# Reshaping an antibody against a DUF3127 protein

Our target is a DUF3127 domain-containing protein, or possibly just one domain of it. The site takes in strand residues Arg6, Val8 through Gly12 and Gly58 through Glu60, along with loop residues Glu56, Val57 and Thr88.

Here is the target: MEIKGRVVANLGVQKGRSKAGNEWSKATVVVEYGDQYPKKIALDNMKNADSFGALEVGTEGTFHIEVESREFNGRWYTSVNCWKWETTQQAPAQPVQQPVYQQTQAPKDDMGDPLPF

And here is our starting antibody Fv: VH: EVQLQESGPSLVKPSQTLSLTCSVTGDSVTSNLRSWIRKFPGNKLEYMGYISQSGSAYYHPSLKSRISITRDTSKNQYYLQLNSVTTEDTATYYCASGNLYVWGAGTTVTVSS VL: DIVLTQSPATLSVTPGDSVSLSCRASQSINKKLHWYQQKSHESPRLLIKYASQLMSGIPSRFSGSGSGTDFTLSINSVETEDFGMYFCQQAFELPRTFGGGTKLEIK

Folding the sequences together gives this model.
Amino acid sequence: MEIKGRVVANLGVQKGRSKAGNEWSKATVVVEYGDQYPKKIALDNMKNADSFGALEVGTEGTFHIEVESREFNGRWYTSVNCWKWETTQQAPAQPVQQPVYQQTQAPKDDMGDPLPF
Amino acid sequence: EVQLQESGPSLVKPSQTLSLTCSVTGDSVTSNLRSWIRKFPGNKLEYMGYISQSGSAYYHPSLKSRISITRDTSKNQYYLQLNSVTTEDTATYYCASGNLYVWGAGTTVTVSS
Amino acid sequence: DIVLTQSPATLSVTPGDSVSLSCRASQSINKKLHWYQQKSHESPRLLIKYASQLMSGIPSRFSGSGSGTDFTLSINSVETEDFGMYFCQQAFELPRTFGGGTKLEIK
Repeated sequence: MEIKGRVVANLGVQKGRSKAGNEWSKATVVVEYGDQYPKKIALDNMKNADSFGALEVGTEGTFHIEVESREFNGRWYTSVNCWKWETTQQAPAQPVQQPVYQQTQAPKDDMGDPLPF
Repeated sequence: EVQLQESGPSLVKPSQTLSLTCSVTGDSVTSNLRSWIRKFPGNKLEYMGYISQSGSAYYHPSLKSRISITRDTSKNQYYLQLNSVTTEDTATYYCASGNLYVWGAGTTVTVSS
Repeated sequence: DIVLTQSPATLSVTPGDSVSLSCRASQSINKKLHWYQQKSHESPRLLIKYASQLMSGIPSRFSGSGSGTDFTLSINSVETEDFGMYFCQQAFELPRTFGGGTKLEIK
């Protein structure tokens, strides 16, 4: 799936440690898309969080996404993972090779920290 | 070296349309985001909006109903139109490149009867 | 919109003094803050991007610090050419917003 839009907010890079002791980094940007009735969607990236989190507000691009939900305490939480992006600005928006594995990893997958929403 | 220069009327009557031109030299108008910013009396700055490399525009929500930002690639210029002006639109208007690294000299516009 | 509050509104100093200018954001903006200088009859000039990154050609007496909601522009040993207006600007979200400014003036 892909979304064409503009970055309207950059929430930055969040860092933490899983209960298994693995360090993780997650960048989140908000993209506005749609012509007549614009919508906003928060996009996450964990594999290249520093590059994704360097996107400047106002950047236009095509964002390749994978949508996934996980259950926690009887509630379902959806995340939108951006695994590749193509932009027209000087920002460090480089073509990123699609991972050998499809991006299916949730931002949190243990009991160490609460799910970030 | 990229340079930006604003031009247009210094006086506009209330209810009329304010029209300004930004002339770009040293770069193509389509190679970056092109922004408009204004500074009110009392030194308050307001980001008005931009036209992107693709020609798509973004507008500050408070101006959305009366602002238009356009460009002419053959003249290497981009434009601000602000409809239905009032005395509260009196300001110095600046054009600027995308991430606001390069600013024009500014042009002062007074809205008065 | 994110509100940026600059303080003090006016700062009167003698050349050679060291000063700090404050900018406070209404919410966390991480390090997405820029500092500009505007002297009389000049365009705004970008001094520092992303809270602490000094722009090329800006004297090393300028420095920036902070993250989250509280940011500081510091000038070690103010020189006569430093007098003027100083603005902060958030780059965290659209619309971009500016602080109300701090006027640095000679005592």

H: marks the heavy chain and L: the light chain, each numbered sequentially; residues without a prefix are the target's. Every structure and binding change we discuss comes from computation, not measurement. Each variant is built on the best design so far, the baseline, and compared with it.

## 1. H:L33M, H:Q53E and L:L94W

H:Leu33, in CDR-H1, rests against Gly58 and Gln89, while H:Gln53, in CDR-H2, grazes Thr88 and Gln89. L:Leu94, in CDR-L3, touches Val8 and Val57 and makes a backbone hydrogen bond with Val8.

With these replacements in place, the binder is predicted to underperform the baseline badly. No reliable pose emerges, so we cannot single out a cause.

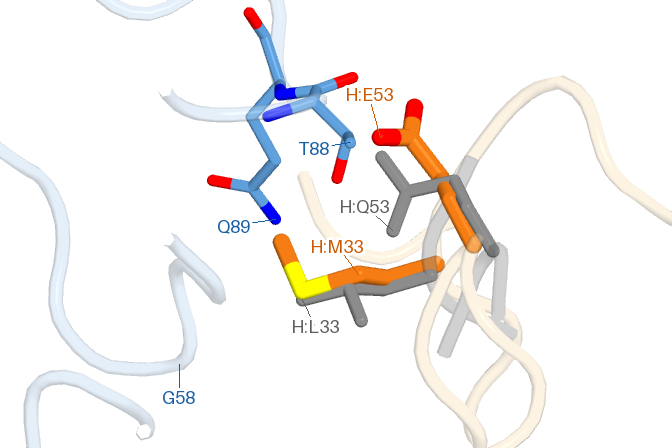
H:L33M and H:Q53E are overlaid on the baseline pose near Gly58, Thr88 and Gln89, with old side chains gray, new ones orange and target residues blue. The close-ups each come from a single predicted structure, whose polar contacts are dashed; only those that persist from model to model count as bonds in the text.

## 2. H:L33M and L:N30Y

We again replace H:Leu33, beside Gly58 and Gln89, along with L:Asn30 in CDR-L1, which hydrogen-bonds to the Leu11 backbone.

Given this pair, the binder will likely bind about as well as before. Methionine keeps only the Gly58 contact, and tyrosine leans on Leu11, perhaps making up in nonpolar contact for the lost bond. The baseline stays.

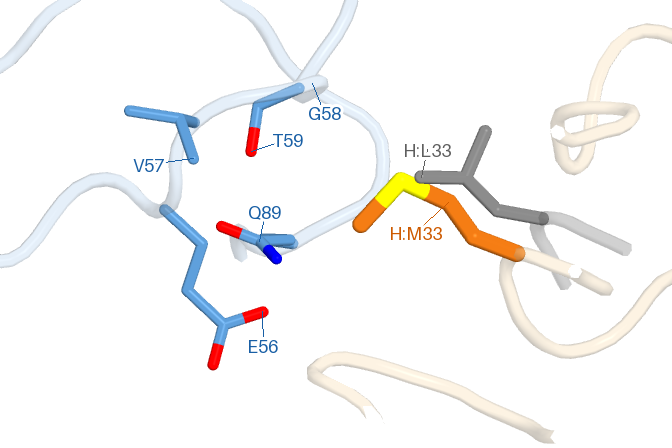
H:L33M is shown with Glu56 through Thr59 and Gln89.

## 3. H:Q53E and L:A91V

Both original residues make marginal contacts: H:Gln53 with Thr88 and Gln89, and L:Ala91, in CDR-L3, with Val57.

The computed outcome is a strongly destabilized complex, with no dependable pose. Added charge or bulk could be responsible, but such faint contacts explain little.

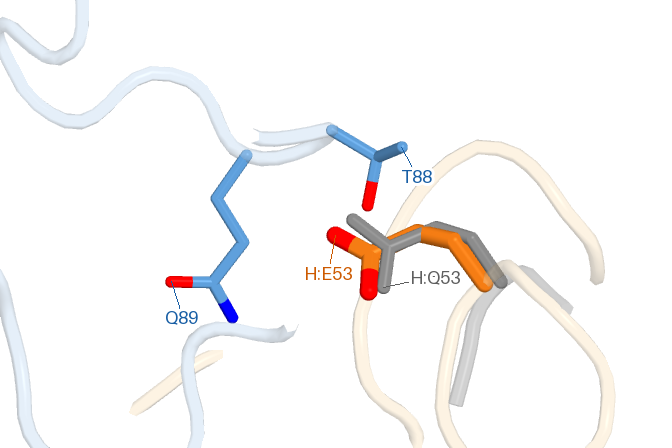
H:Q53E is overlaid on the baseline pose beside Thr88 and Gln89.

## 4. H:Q53E and L:L94W

Now we change H:Gln53, near Thr88 and Gln89, and L:Leu94, against Val8 and Val57, leaving H:Leu33 alone.

This variant is predicted to fall far below the baseline, again without a trustworthy pose. So the first variant's setback does not require the methionine.

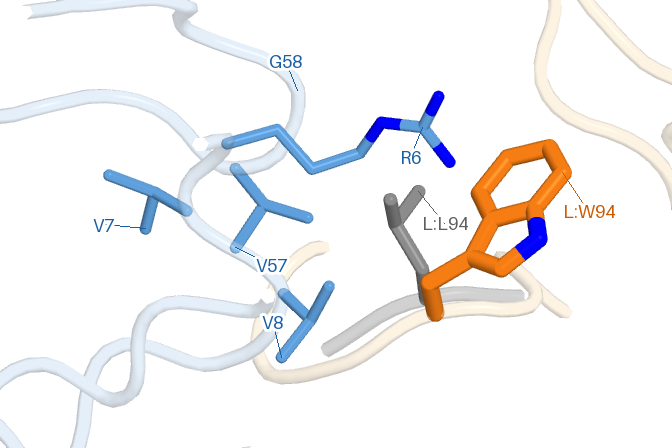
L:L94W is overlaid on the baseline pose among Arg6, Val8, Val57 and Gly58.

## 5. H:S52Y, H:S56G, H:N99S and L:N30S

In CDR-H2, H:Ser52 hydrogen-bonds to Glu60 and H:Ser56 to Arg6. H:Asn99, in CDR-H3, brushes Glu56, and L:Asn30 bonds to the Leu11 backbone.

With all four replaced, the binder will likely bind far worse. Its placement is uncertain, but disturbing three hydrogen-bonding side chains together is a plausible cause.

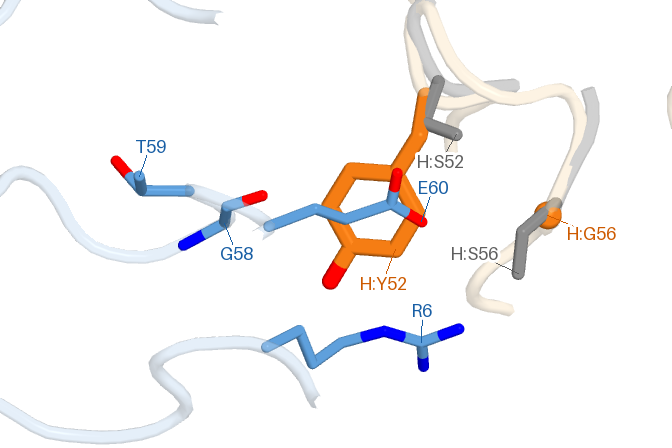
H:S52Y and H:S56G are overlaid on the baseline pose near Arg6 and Glu60.

## 6. H:Q53V, H:A57T, L:K32Q and L:A91V

H:Gln53 and L:Ala91 make their faint contacts, and the H:Ala57 backbone, in CDR-H2, bonds to Arg6. L:Lys32, in CDR-L1, lies against Asn10 and bonds to the Gly53 backbone.

The predicted outcome is a much less stable complex. With no credible pose, we cannot separate the four effects.

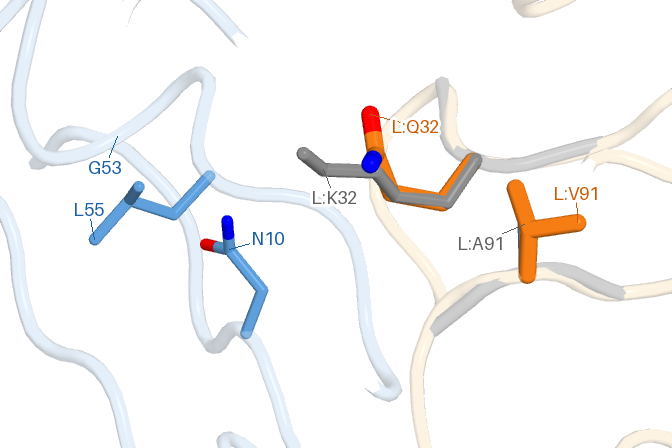
L:K32Q and L:A91V are overlaid on the baseline pose near Asn10, Gly53 and Leu55.

## 7. H:Y50R, H:Y58L, L:A91Y and L:F92W

In CDR-H2, H:Tyr50 touches Gly58 and bonds to its backbone, while H:Tyr58 rests on Arg6. Next to L:Ala91, which skims Val57, L:Phe92 covers Asn10 and Leu11 and bonds backbone to backbone with Asn10.

So altered, the binder is expected to underperform the baseline severely, and it finds no convincing pose. Removing two tyrosines while enlarging two CDR-L3 residues may spoil the fit on both chains.

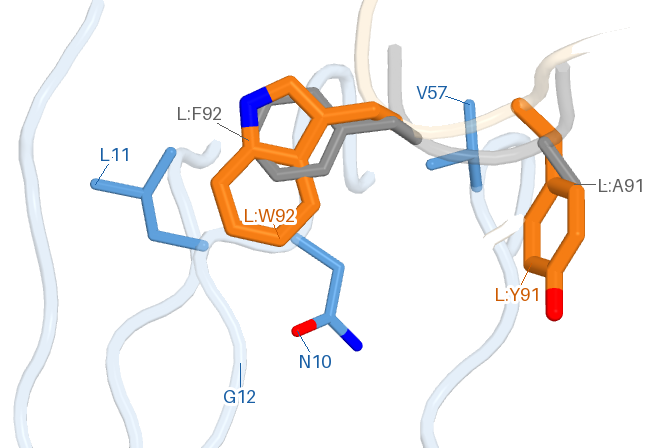
L:F92W and L:A91Y are overlaid on the baseline pose near Asn10, Leu11 and Val57.

## 8. L:N30Y and L:K32Q

Both replacements sit in CDR-L1, where L:Asn30 bonds to the Leu11 backbone, and L:Lys32 touches Asn10 and bonds to the Gly53 backbone.

Given these two, the binder will likely bind far better, and this becomes our baseline. Tyrosine meets Leu11, while glutamine touches Asn10 and Leu11 and bonds to the Asn10 backbone, probably gripping this strand more closely.

The pose shifts too. H:Leu33 reaches Glu56, and L:Arg96 forms a salt bridge with it. H:Ala57 and H:Tyr58 let go of Arg6, and L:Leu94 loses its Val8 bond. We have seen each replacement in other company without a gain, so credit goes to the pair.

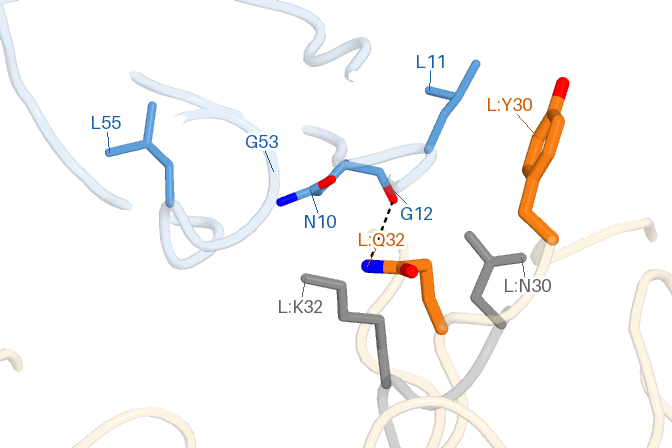
L:K32Q and L:N30Y are shown with Asn10, Leu11, Gly12 and Gly53.

## 9. H:Q53E and H:N99S

In this baseline, H:Gln53 rests on Thr88 and Gln89, and H:Asn99 touches Glu56 and bonds to it through its own backbone.

The modelled outcome is a destabilized complex. Glutamate keeps only Thr88, while serine adds a hydrogen bond to Glu56. The pose moves, restoring the Val8 bond but separating H:Leu33 and L:Arg96 from Glu56. Here the losses apparently outweigh the gains, and we keep the baseline.

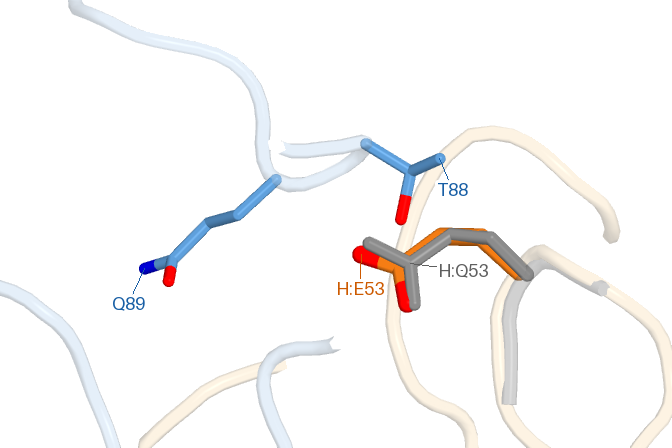
H:Q53E is shown beside Thr88 and Gln89, with the old binder overlaid on the new pose.

## 10. H:Q53E, H:G98M, H:N99S and L:L94W

We repeat those two replacements and also change H:Gly98, which skims Glu56 from CDR-H3, and L:Leu94, now touching only Val57.

With all four in place, the binder is predicted to outperform the baseline, and we carry them forward. H:Glu53 touches Gln89, H:Ser99 bonds to Glu56, and H:Met98 only grazes it. L:Trp94 recovers the Val8 backbone bond. As the pose shifts, H:Tyr58 contacts Arg6 and bonds to Glu60, though L:Arg96 loses its bond to the Val57 backbone.

Compared with variant 9, the difference is methionine and tryptophan together, which may help seat H:Tyr58. Notice that H:Q53E and L:L94W fared badly on the starting antibody: context matters.

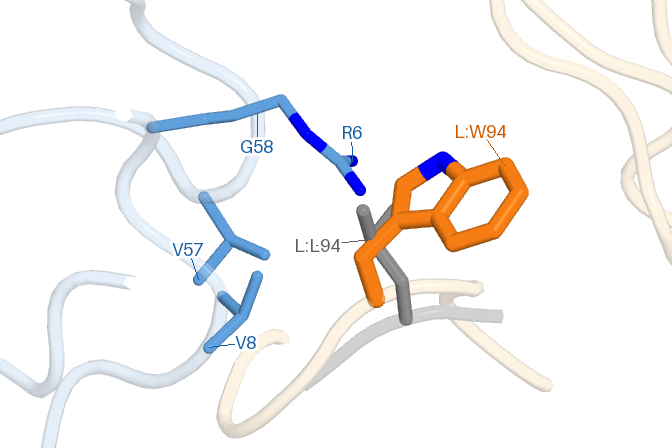
L:L94W is shown with Arg6, Val8, Val57 and Gly58.

## 11. H:S52N, H:M98F, L:Y30G and L:R96D

H:Ser52 bonds to Glu60, H:Met98 grazes Glu56, and L:Tyr30 rests on Leu11. L:Arg96, in CDR-L3, holds the salt bridge with Glu56.

Given this set, the binder will likely bind much worse, and no reliable pose appears. Aspartate may repel Glu56, and glycine has no side chain to cover Leu11, but neither effect is isolated.

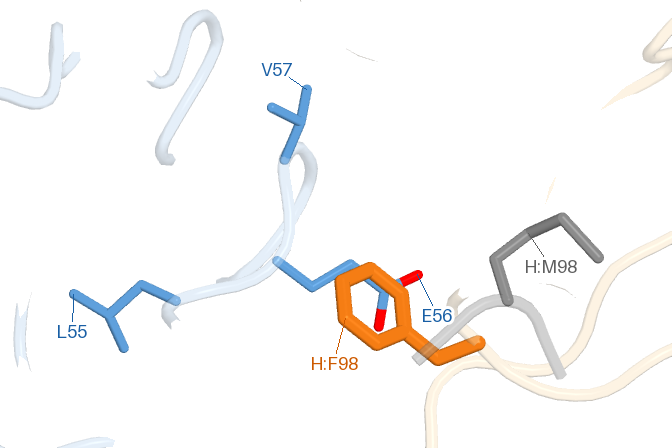
H:M98F is overlaid on the baseline pose near Leu55, Glu56 and Val57.

## 12. H:L33M, L:A91V and L:R96L

H:Leu33 touches Glu56 and Gly58, L:Ala91 brushes Asn10 and Val57, and L:Arg96 pairs with Glu56.

The computed outcome is a more stable complex, so all three join the baseline. Methionine touches Gly58, valine's contacts stay faint, and leucine settles against Val57. The pose shifts, and H:Glu53 leaves Gln89. The salt bridge thus looks dispensable, perhaps because nonpolar contact with Val57 compensates, though we cannot credit leucine alone.

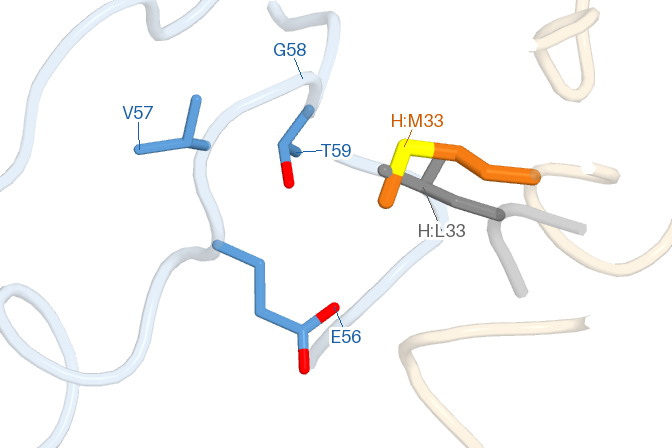
H:L33M is shown with Glu56, Val57, Gly58 and Thr59.

## 13. H:E53I, H:Y58Q, L:Y30F and L:E93D

H:Glu53 now bonds to Thr88, and H:Tyr58 spans Arg6 and Glu60, bonding to the latter. L:Tyr30 touches Leu11, and L:Glu93, in CDR-L3, touches Ala9.

With these replaced, the binder is predicted to trail the baseline by a wide margin. No pose is dependable; losing the H:Tyr58 ring and the Thr88 bond may contribute.

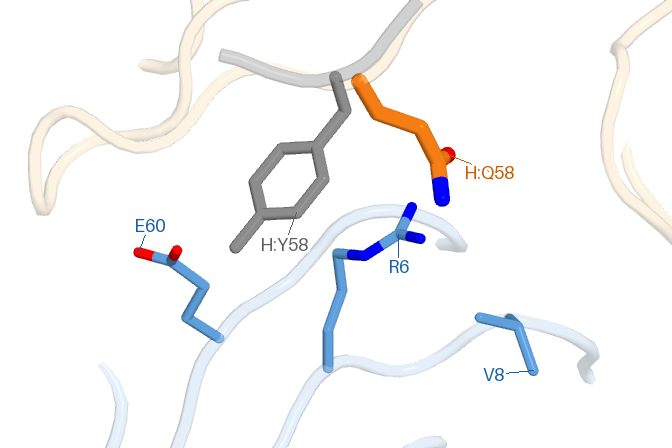
H:Y58Q is overlaid on the baseline pose near Arg6, Val8 and Glu60.

## 14. H:S54Y and L:Y50K

H:Ser54, in CDR-H2, bonds to Glu60. L:Tyr50, in CDR-L2, originally bonded to Glu56 but now has no lasting target contact.

Given these replacements, the binder will likely bind about the same. Tyrosine lies against Glu60 and Thr88, possibly offsetting the lost hydrogen bond, while lysine just reaches Gly53. We adopt neither.

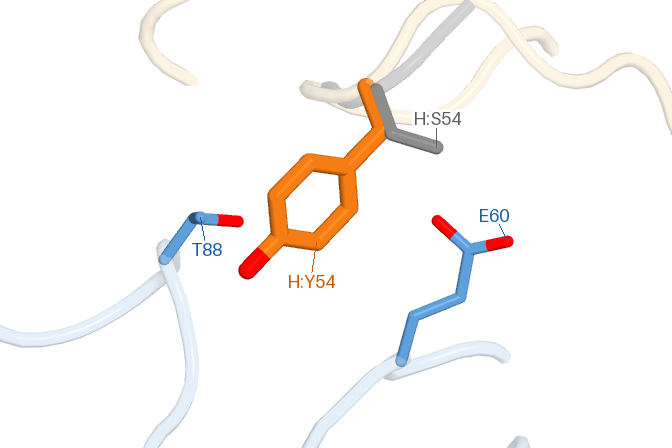
H:S54Y is shown with Glu60 and Thr88.

## 15. H:Y50F, H:E53Q, L:Y30I and L:Q32N

H:Tyr50 bonds to Arg6 and the Gly58 backbone, and H:Glu53 to Thr88. L:Tyr30 and L:Gln32 both touch Leu11, and the glutamine bonds to the Asn10 backbone.

The predicted outcome is a greatly destabilized complex, lacking a credible pose. Phenylalanine has no hydroxyl and asparagine has less reach, so these modest replacements may break hydrogen bonds on both chains.

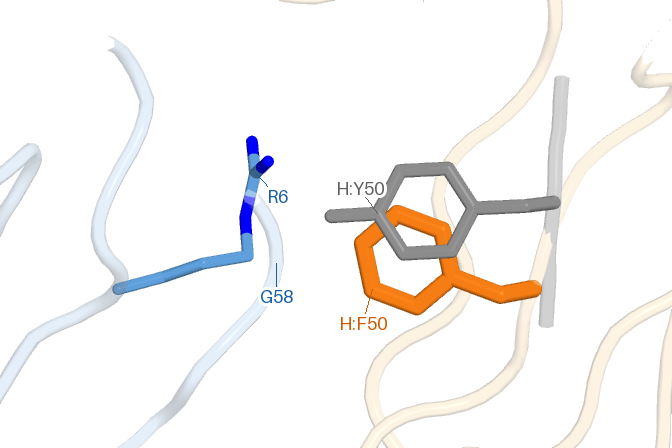
H:Y50F is overlaid on the baseline pose near Arg6 and Gly58.

## 16. H:E53D, H:S99G and L:W94L

H:Glu53 bonds to Thr88, H:Ser99 now only brushes Glu56, and L:Trp94 makes the Val8 backbone bond.

With these three in place, the binder is expected to underperform the baseline. Aspartate bonds to Thr88 and the Gln89 backbone but brings its negative charge close to Glu60. Glycine's backbone bonds to Glu56, and leucine keeps the Val8 bond while touching Arg6, Val8 and Val57.

Meanwhile, H:Tyr50 and H:Tyr58 both lose Arg6, and H:Tyr58 loses its Glu60 bond. Those losses and the charge repulsion probably outweigh the new contacts.

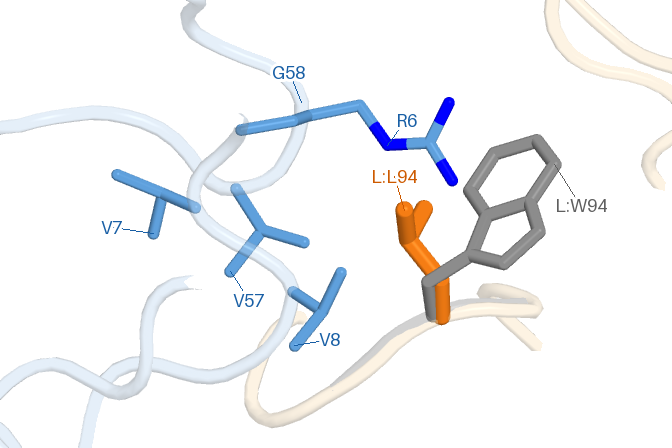
L:W94L is shown with Arg6, Val8, Val57 and Gly58.

## What this target wants

Our best design is variant 12, predicted with a confident interface to bind far better than the start. It carries H:L33M, H:Q53E, H:G98M, H:N99S, L:N30Y, L:K32Q, L:A91V, L:L94W and L:R96L.

Here is its sequence: VH: EVQLQESGPSLVKPSQTLSLTCSVTGDSVTSNMRSWIRKFPGNKLEYMGYISESGSAYYHPSLKSRISITRDTSKNQYYLQLNSVTTEDTATYYCASMSLYVWGAGTTVTVSS VL: DIVLTQSPATLSVTPGDSVSLSCRASQSIYKQLHWYQQKSHESPRLLIKYASQLMSGIPSRFSGSGSGTDFTLSINSVETEDFGMYFCQQVFEWPLTFGGGTKLEIK

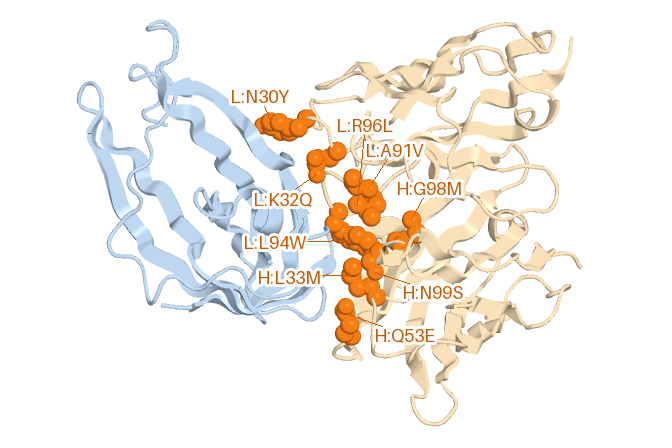
The final complex shows the target in pale blue, the binder in pale orange, and side chains differing from the start as orange spheres.

On the light chain, the predictions favor following the strand from Val8 to Leu11. That means backbone bonds from L:Phe92 and L:Trp94, L:Glu93 against Ala9, an aromatic L:Tyr30 on Leu11, and a neutral L:Gln32 long enough to reach the Asn10 backbone. Nonpolar L:Leu96 and H:Met33 cover Val57 and Gly58.

On the heavy chain, they favor hydroxyl-bearing rings at H:Tyr50 and H:Tyr58 around Arg6, Gly58 and Glu60, a small hydrogen-bond donor at H:Ser52 for Glu60, and H:Glu53 reaching Thr88. H:Ser54 appears more tolerant of change.

The predictions argue against removing those tyrosines, or bringing negative charge close to Glu60 or opposite Glu56. Because every replacement comes in a group, these preferences remain inferences, and each depends on its neighbors and the pose.